A phenylalanine near the start of the target, a helix-turn-helix transcriptional regulator from Lactobacillaceae, offers its ring to both the first and third helices of an 84-residue minibinder. All structures and binding effects described here are inferred by computation rather than observed.

Target sequence: MKIDDFIKEECQNSDFKKSFDIERGKLKVAVAVYNARTDAGLTQAALSQLAGLSPKTIAAIEQGDNVSFDDFFAIMSVLGKEVEIKVL

Starting binder: MRERFREVVRENLPRIVEFLADAPEIARRFAERAVRIVEEARSPAEFVRRYILAALRALDEAARSFPEAVPRGEEGRRELLSLL

In silico complex, binder last:
Amino acid sequence: MKIDDFIKEECQNSDFKKSFDIERGKLKVAVAVYNARTDAGLTQAALSQLAGLSPKTIAAIEQGDNVSFDDFFAIMSVLGKEVEIKVL
Amino acid sequence: MRERFREVVRENLPRIVEFLADAPEIARRFAERAVRIVEEARSPAEFVRRYILAALRALDEAARSFPEAVPRGEEGRRELLSLL
Repeated sequence: MKIDDFIKEECQNSDFKKSFDIERGKLKVAVAVYNARTDAGLTQAALSQLAGLSPKTIAAIEQGDNVSFDDFFAIMSVLGKEVEIKVL
Repeated sequence: MRERFREVVRENLPRIVEFLADAPEIARRFAERAVRIVEEARSPAEFVRRYILAALRALDEAARSFPEAVPRGEEGRRELLSLL
């Protein structure tokens, strides 16, 4: 079974749609941070030092775990990224 | 729930590993992570997030290590996502 088919079957449950929207947002944030960090040529440890955050915080956001808005924007600021939010 | 995760991974994992064949160590680490995700995810939505993220990370690592053999950027991401 392809993942798209799995998602379609689960989307017939309304509770899944809310959960999927949450997890999709976490995925997008994780990917954005990972790409920005690796494009800058930084390790997680180096980014941790520059942002003044623990290495565990860097690892957590890149795995899609919950982190604060403050931590996310601090990370993106250190990486020289301006975040634009589009709500569709 | 966990049996459905195993079914998805059982069918999908070989496709991703074959796609990453030029980066066998990266493919091996992805496969190990996929097994852990099946066991650890607490919801179908979390499973999908973690599995897709792990696959995209493996692609990025492979593309950075083997740029001649693994497509980079948006092309690589689209091709990987088509296999999921």

That ring is target Phe6. Each candidate is compared with the baseline, the best design so far.

## Candidate 1: R57Q

Binder Arg57, in helix 3, rests against target Tyr34 and hydrogen-bonds to the backbone of target Glu62. With R57Q, predicted affinity is maintained. Glutamine makes both contacts, suggesting that neither needs a positive charge. The baseline keeps arginine.

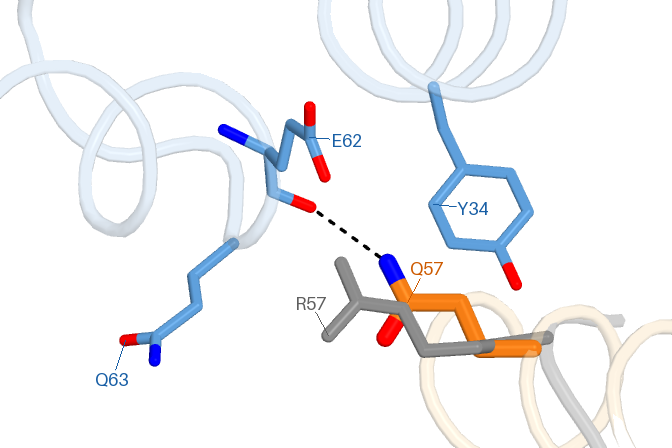
R57Q beside target Tyr34, Glu62 and Gln63, with the old side chain gray, the new one orange and target residues blue. In every panel, a dashed line is a polar contact in that particular model; the text follows the consensus of the predictions, so the two can differ.

## Candidate 2: E46P/D60S

In binder helix 3, Glu46 grazes target Glu23, while Asp60 contacts and hydrogen-bonds to target Tyr34. E46P/D60S reduces predicted binding. No reliable bound arrangement emerges. Proline may disturb the helix, and serine may fall short of the tyrosine, but their effects cannot be separated.

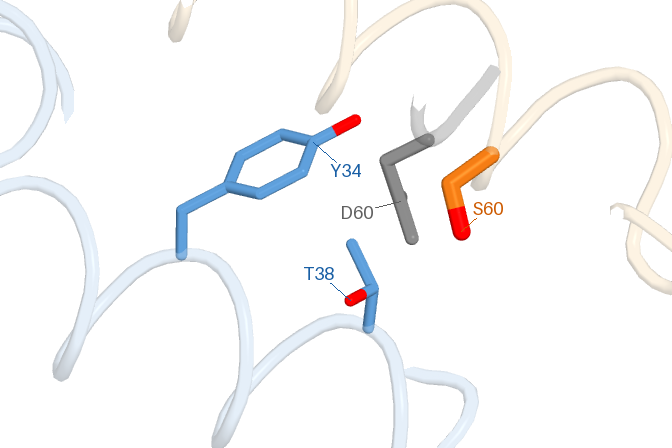
D60S near target Tyr34 and Thr38, with the variant laid onto the earlier design's pose.

## Candidate 3: I52N

Binder Ile52, in helix 3, lies against target Leu27. Computed binding strength for I52N seems lower than for the baseline. The variant cannot be placed confidently on the target, plausibly because a polar amide suits this hydrophobic patch poorly.

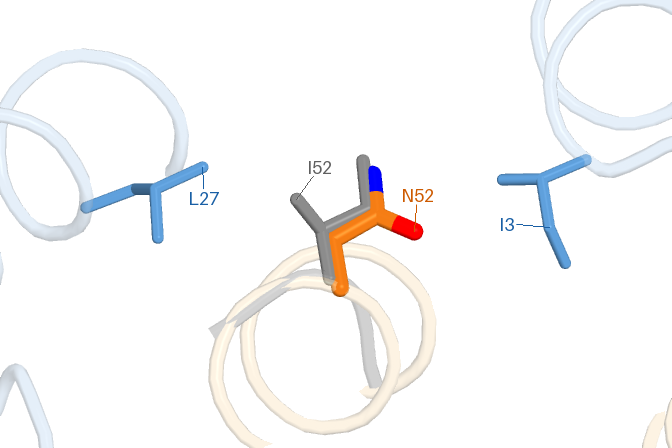
I52N with target Ile3 and Leu27.

## Candidate 4: R15A

Binder Arg15, in helix 1, only brushes target Lys2. R15A is expected to make binding neither tighter nor looser. Alanine has no lasting target contact. Binder Asn12 engages target Ile3 as binder Val48 and Leu84 release it, so the changes may cancel. Arginine stays.

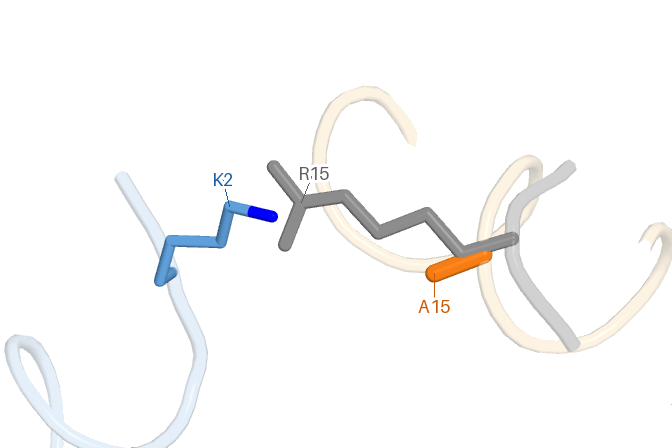
R15A near target Lys2.

## Candidate 5: R15K

R15K shortens the same lightly engaged arginine while preserving its charge. Modelled affinity holds steady. Lysine also finds no stable partner, and target Ile3 trades contact with binder Tyr51 for binder Ile52. Position 15 apparently contributes little in this baseline, which is retained.

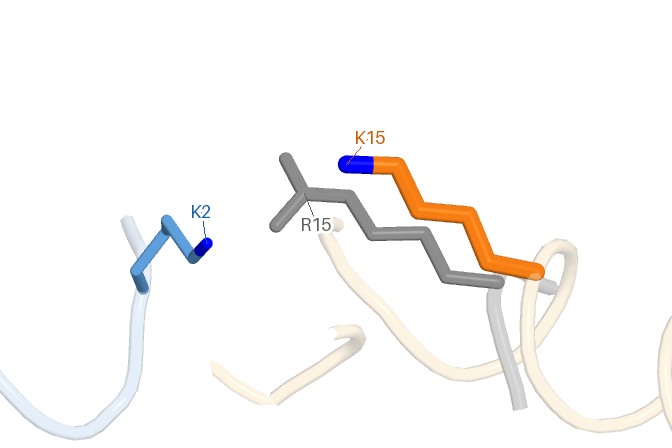
R15K near target Lys2.

## Candidate 6: F5V

Binder Phe5, in helix 1, leans on target Phe6. F5V boosts predicted binding and enters the baseline. Valine scarcely reaches the ring, and binder Pro44 loses contact with target Glu10. These losses do not explain the gain.

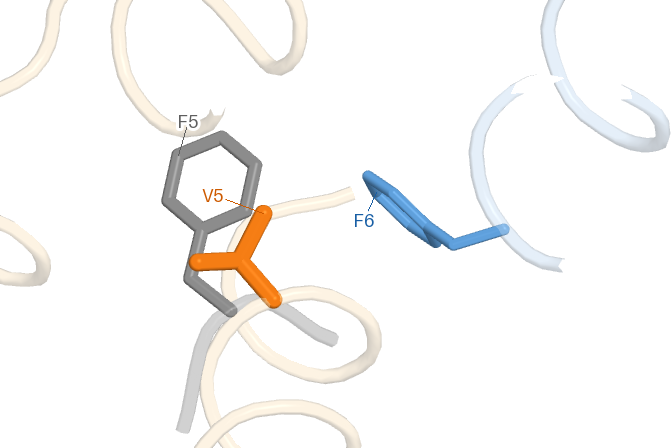
F5V beside target Phe6.

## Candidate 7: N12D

Binder Asn12, in helix 1, makes only glancing contact with target Ile3. Computed binding strength for N12D is far higher than for the baseline, and the mutation is carried forward.

Asp12 settles against target Lys2 and Ile3 and hydrogen-bonds to the Ile3 backbone. Binder Arg15 gains a salt bridge to target Asp4, while binder Val8 and Val48 reach target Ile3 and Phe20, respectively. Binder Ser82 and Leu84 give up their hydrogen bonds to the target's N-terminal segment. A carboxylate is a good acceptor for a backbone NH, which probably helps anchor this segment, and Arg15 may offset the repulsion from nearby target Asp4.

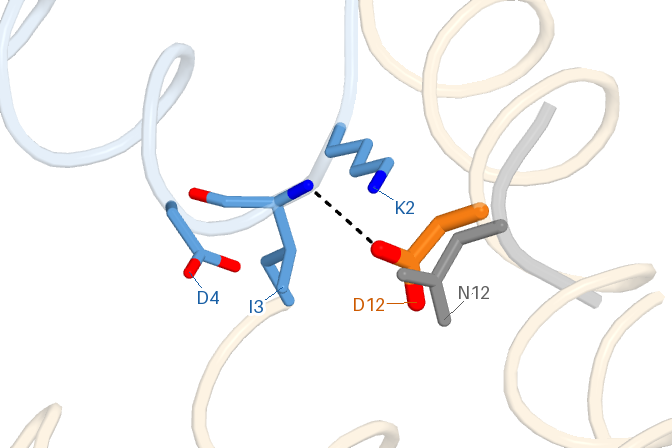
N12D with target Lys2, Ile3 and Asp4.

## Candidate 8: L84I

The binder's terminal Leu84 now lies against target Arg24, Leu27 and Lys28, its backbone hydrogen-bonding to both basic residues. L84I is predicted to bind about as tightly. Isoleucine loses the bond to Arg24 but preserves the packing, which may be sufficient. Leucine stays.

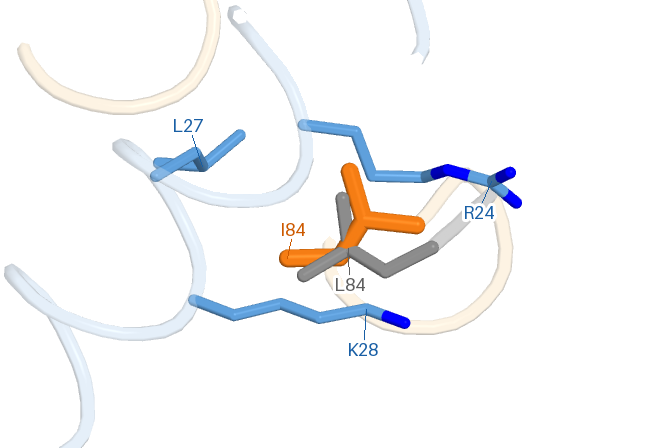
L84I with target Arg24, Leu27 and Lys28.

## Candidate 9: L53A

Binder Leu53, in helix 3, fits against target Leu27, Ala30 and Gln63. With L53A, predicted affinity worsens. Alanine reaches only Gln63, and binder Arg57 loses its hydrogen bonds to the target backbone. Despite new contacts elsewhere, the smaller side chain probably leaves this patch underfilled.

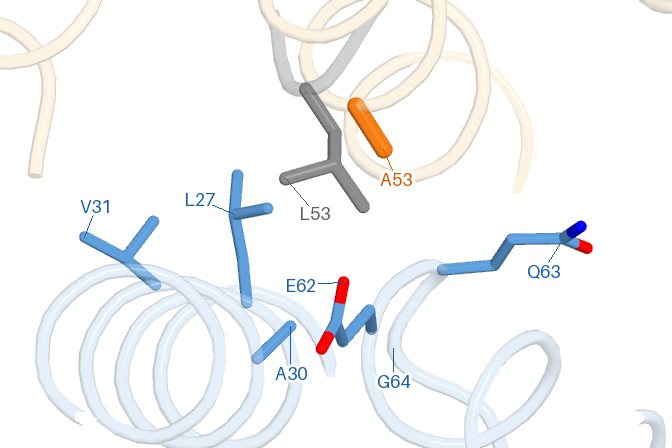
L53A among target Leu27, Ala30, Val31, Glu62, Gln63 and Gly64.

## Candidate 10: L84H

L84H replaces the terminal leucine that rests on target Arg24, Leu27 and Lys28. The mutation reduces modelled binding. Histidine loses Leu27 and only skims the other two, while binder Arg15 loses its salt bridge. A polar ring likely fits here less well than either leucine or isoleucine.

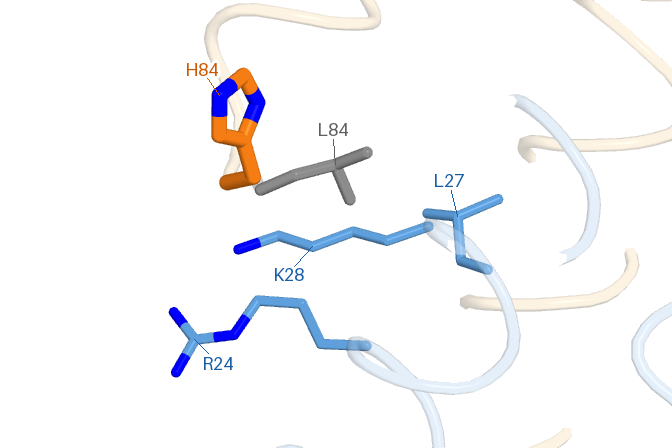
L84H with target Arg24, Leu27 and Lys28.

## Candidate 11: R15D/L83K

Binder Arg15 pairs with target Asp4, and binder Leu83, in helix 4, contacts target Asp4 and Ile7. Predicted binding strength for R15D/L83K seems level with the baseline. Asp15 pairs with target Lys2, while Lys83 takes over the bridge to Asp4 and touches target Ile3. The rearranged charges may compensate for packing lost elsewhere. Neither mutation is kept.

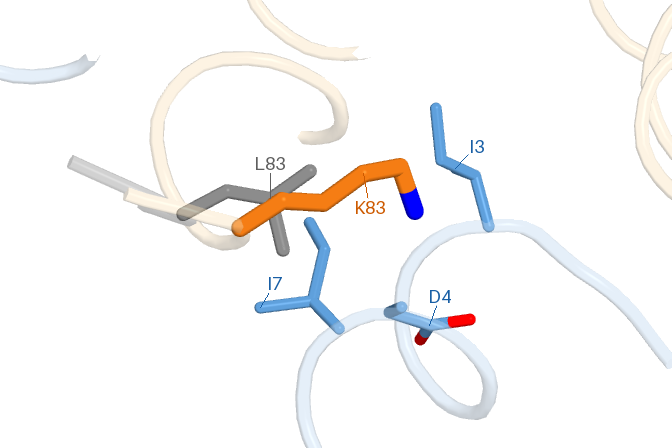
L83K with target Ile3, Asp4 and Ile7.

## Candidate 12: I52F

Binder Ile52 now touches both Ile3 and Leu27 of the target. I52F is expected to give a looser binder. Phenylalanine keeps both contacts, but the binder's Asp12 hydrogen bond and Arg15 salt bridge disappear. The larger ring may displace the target's N-terminal segment.

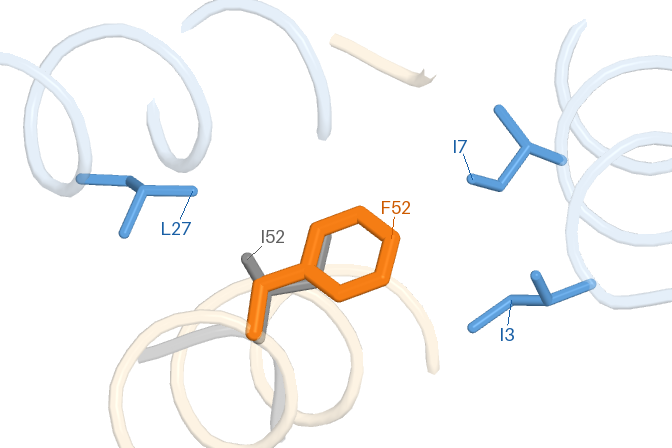
I52F with target Ile3, Ile7 and Leu27.

## Candidate 13: R49Q/L83I

Binder Arg49, in helix 3, forms a salt bridge with target Glu23 and a hydrogen bond to the target Gln63 backbone; binder Leu83 contacts target Asp4 and Ile7. With R49Q/L83I, computed affinity worsens sharply.

Gln49 bonds to the target Gly64 backbone but cannot form a salt bridge, and Ile83 merely grazes target Lys2. The binder's Asp12 hydrogen bond and Arg15 bridge also vanish. New polar contacts from binder Arg50 apparently cannot compensate, though either mutation could be responsible.

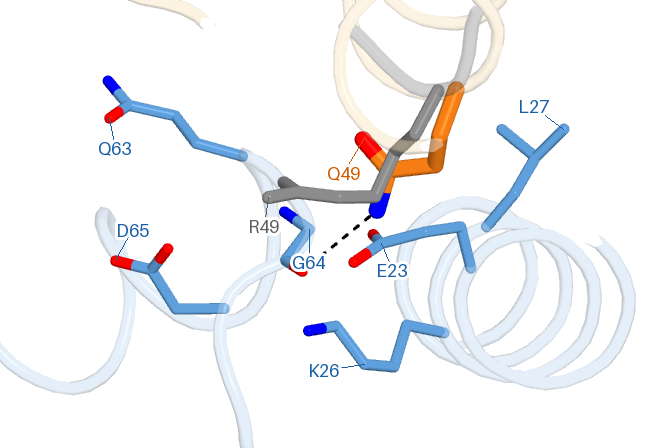
R49Q among target Glu23, Lys26, Leu27, Gln63, Gly64 and Asp65.

## Candidate 14: I52F/L80F

I52F/L80F changes binder Ile52, against target Ile3 and Leu27, together with binder Leu80, a helix 4 residue without steady target contact. The pair greatly reduces predicted binding. Contacts change as for I52F alone, and Phe80 finds no target partner. The larger loss suggests an added cost from L80F in this setting, perhaps crowding within the binder.

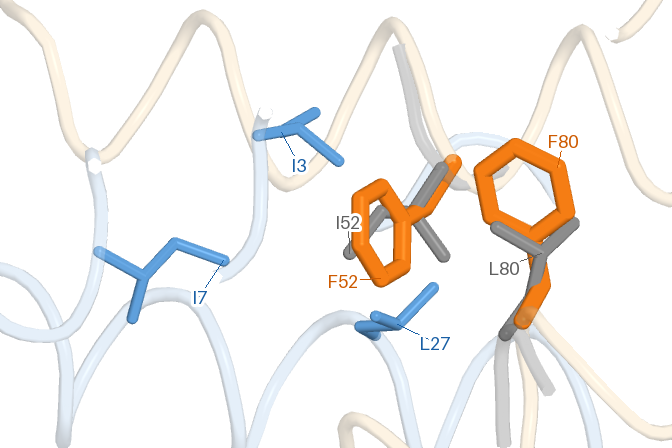
I52F/L80F with target Ile3, Ile7 and Leu27.

## Candidate 15: E46H/G73V

Binder Glu46 lightly touches target Glu23, while binder Gly73, in helix 4, has no persistent target contact. Modelled binding strength for E46H/G73V seems higher than for the baseline, and both mutations are adopted.

His46 rests against Glu23, and binder Arg49 gains a salt bridge to target Asp65. Removing a negative charge beside Glu23 may help. Val73 remains out of steady contact but could stiffen its helix, so neither mutation earns sole credit.

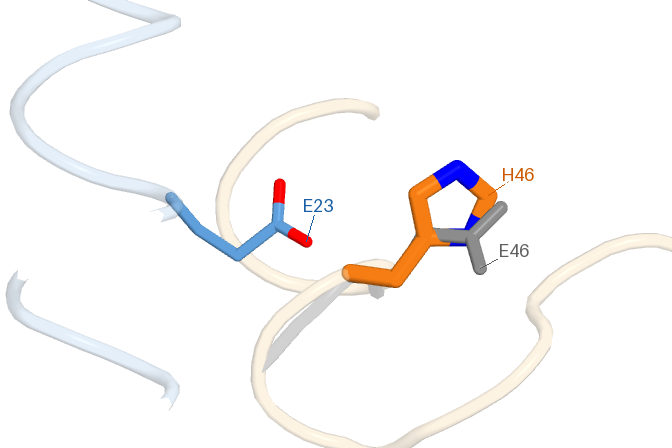
E46H beside target Glu23.

## Candidate 16: V5L

Binder Val5 sits at the edge of contact with target Phe6. V5L is predicted to make the binder neither tighter nor looser. Leucine restores packing on the ring, yet, as with phenylalanine, more contact brings no evident advantage. Valine stays.

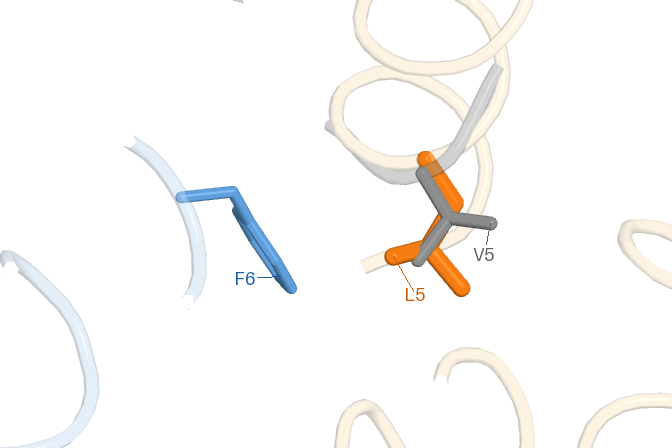
V5L beside target Phe6.

## Candidate 17: V8I/R57A

Binder Val8, in helix 1, contacts target Ile3 and Phe6; binder Arg57 lies on target Tyr34 and hydrogen-bonds to the backbones of target Ala30 and Glu62. With V8I/R57A, predicted affinity falls steeply. Ile8 keeps its partners, whereas Ala57 loses them all, and binder Asp12 and Ile52 each lose some packing. Removing arginine is a plausible cause, but crowding by Ile8 cannot be excluded.

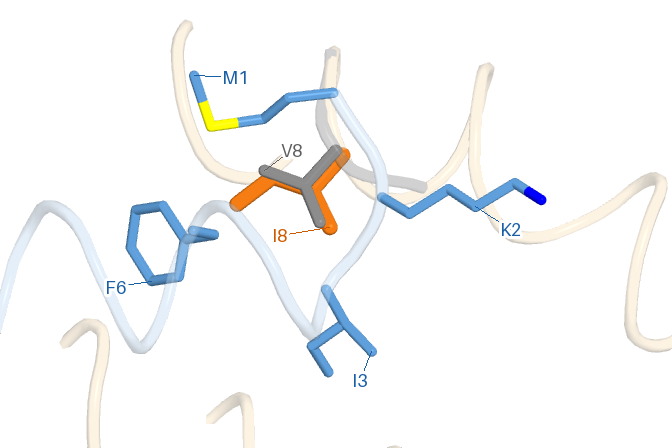
V8I with target Met1, Lys2, Ile3 and Phe6.

## Candidate 18: R33Y/P44I

Binder Arg33, in helix 2, brushes target Gln63, and binder Pro44, early in helix 3, nestles against target Phe6 and Phe16. R33Y/P44I reduces computed binding. Both replacements retain those contacts, but binder His46 loses target Glu23 and binder Ile52 loses target Ile3. Helix 3 may shift, although neither mutation is tested alone.

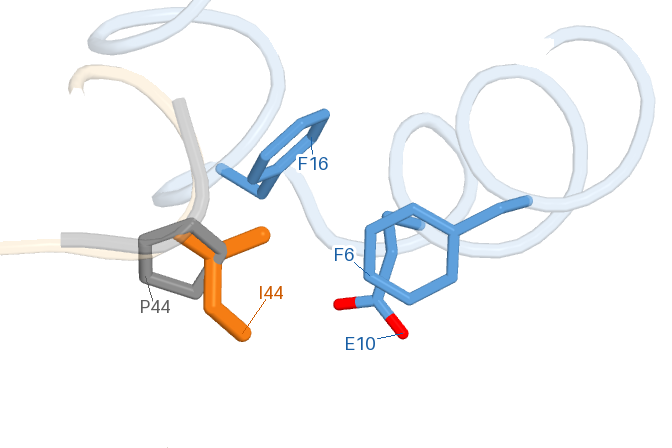
P44I with target Phe6, Glu10 and Phe16.

## What the target wants

The best design is candidate 15, carrying F5V/N12D/E46H/G73V. Its interface is modelled with confidence, and its predicted binding is far better than that of the starting binder.

Final binder: MRERVREVVREDLPRIVEFLADAPEIARRFAERAVRIVEEARSPAHFVRRYILAALRALDEAARSFPEAVPRVEEGRRELLSLL

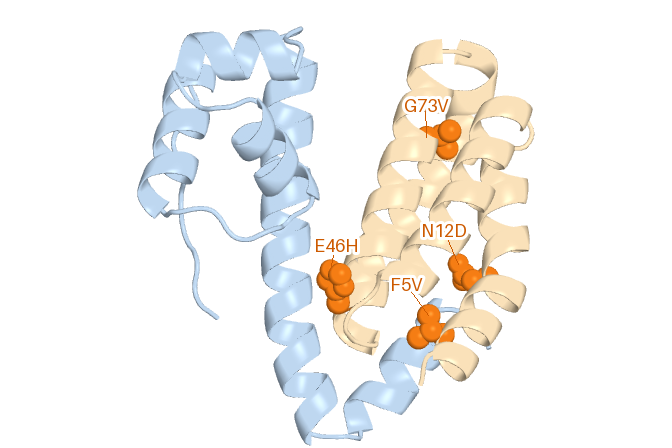
The final complex, with the target pale blue, the binder pale orange and side chains that differ from the start as orange spheres.

The predictions favor a closely fitted aliphatic center. Binder Val8, Pro44, Ala45 and Val48 cover the surface formed by target Ile3, Phe6, Phe16 and Phe20. Around target Leu27, the binder fares best with isoleucine at 52, leucine at 53, and leucine or isoleucine at 84.

At the rim, they favor binder Asp12 against the target Ile3 backbone, with a positive side chain near target Asp4. The best model also uses binder Arg49 to bridge target Glu23 and Asp65, a long hydrogen-bond donor at binder position 57, and binder Asp60 beside target Tyr34. Binder position 5 prefers valine or leucine to phenylalanine, while His46 and Val73 are supported only as a pair.

The predictions argue against asparagine or phenylalanine at binder position 52, alanine at 53 and histidine at 84. Replacing binder Pro44, Arg49 or Asp60, enlarging Leu80, or cutting Arg57 to alanine also looks risky, though that evidence comes only from paired mutations.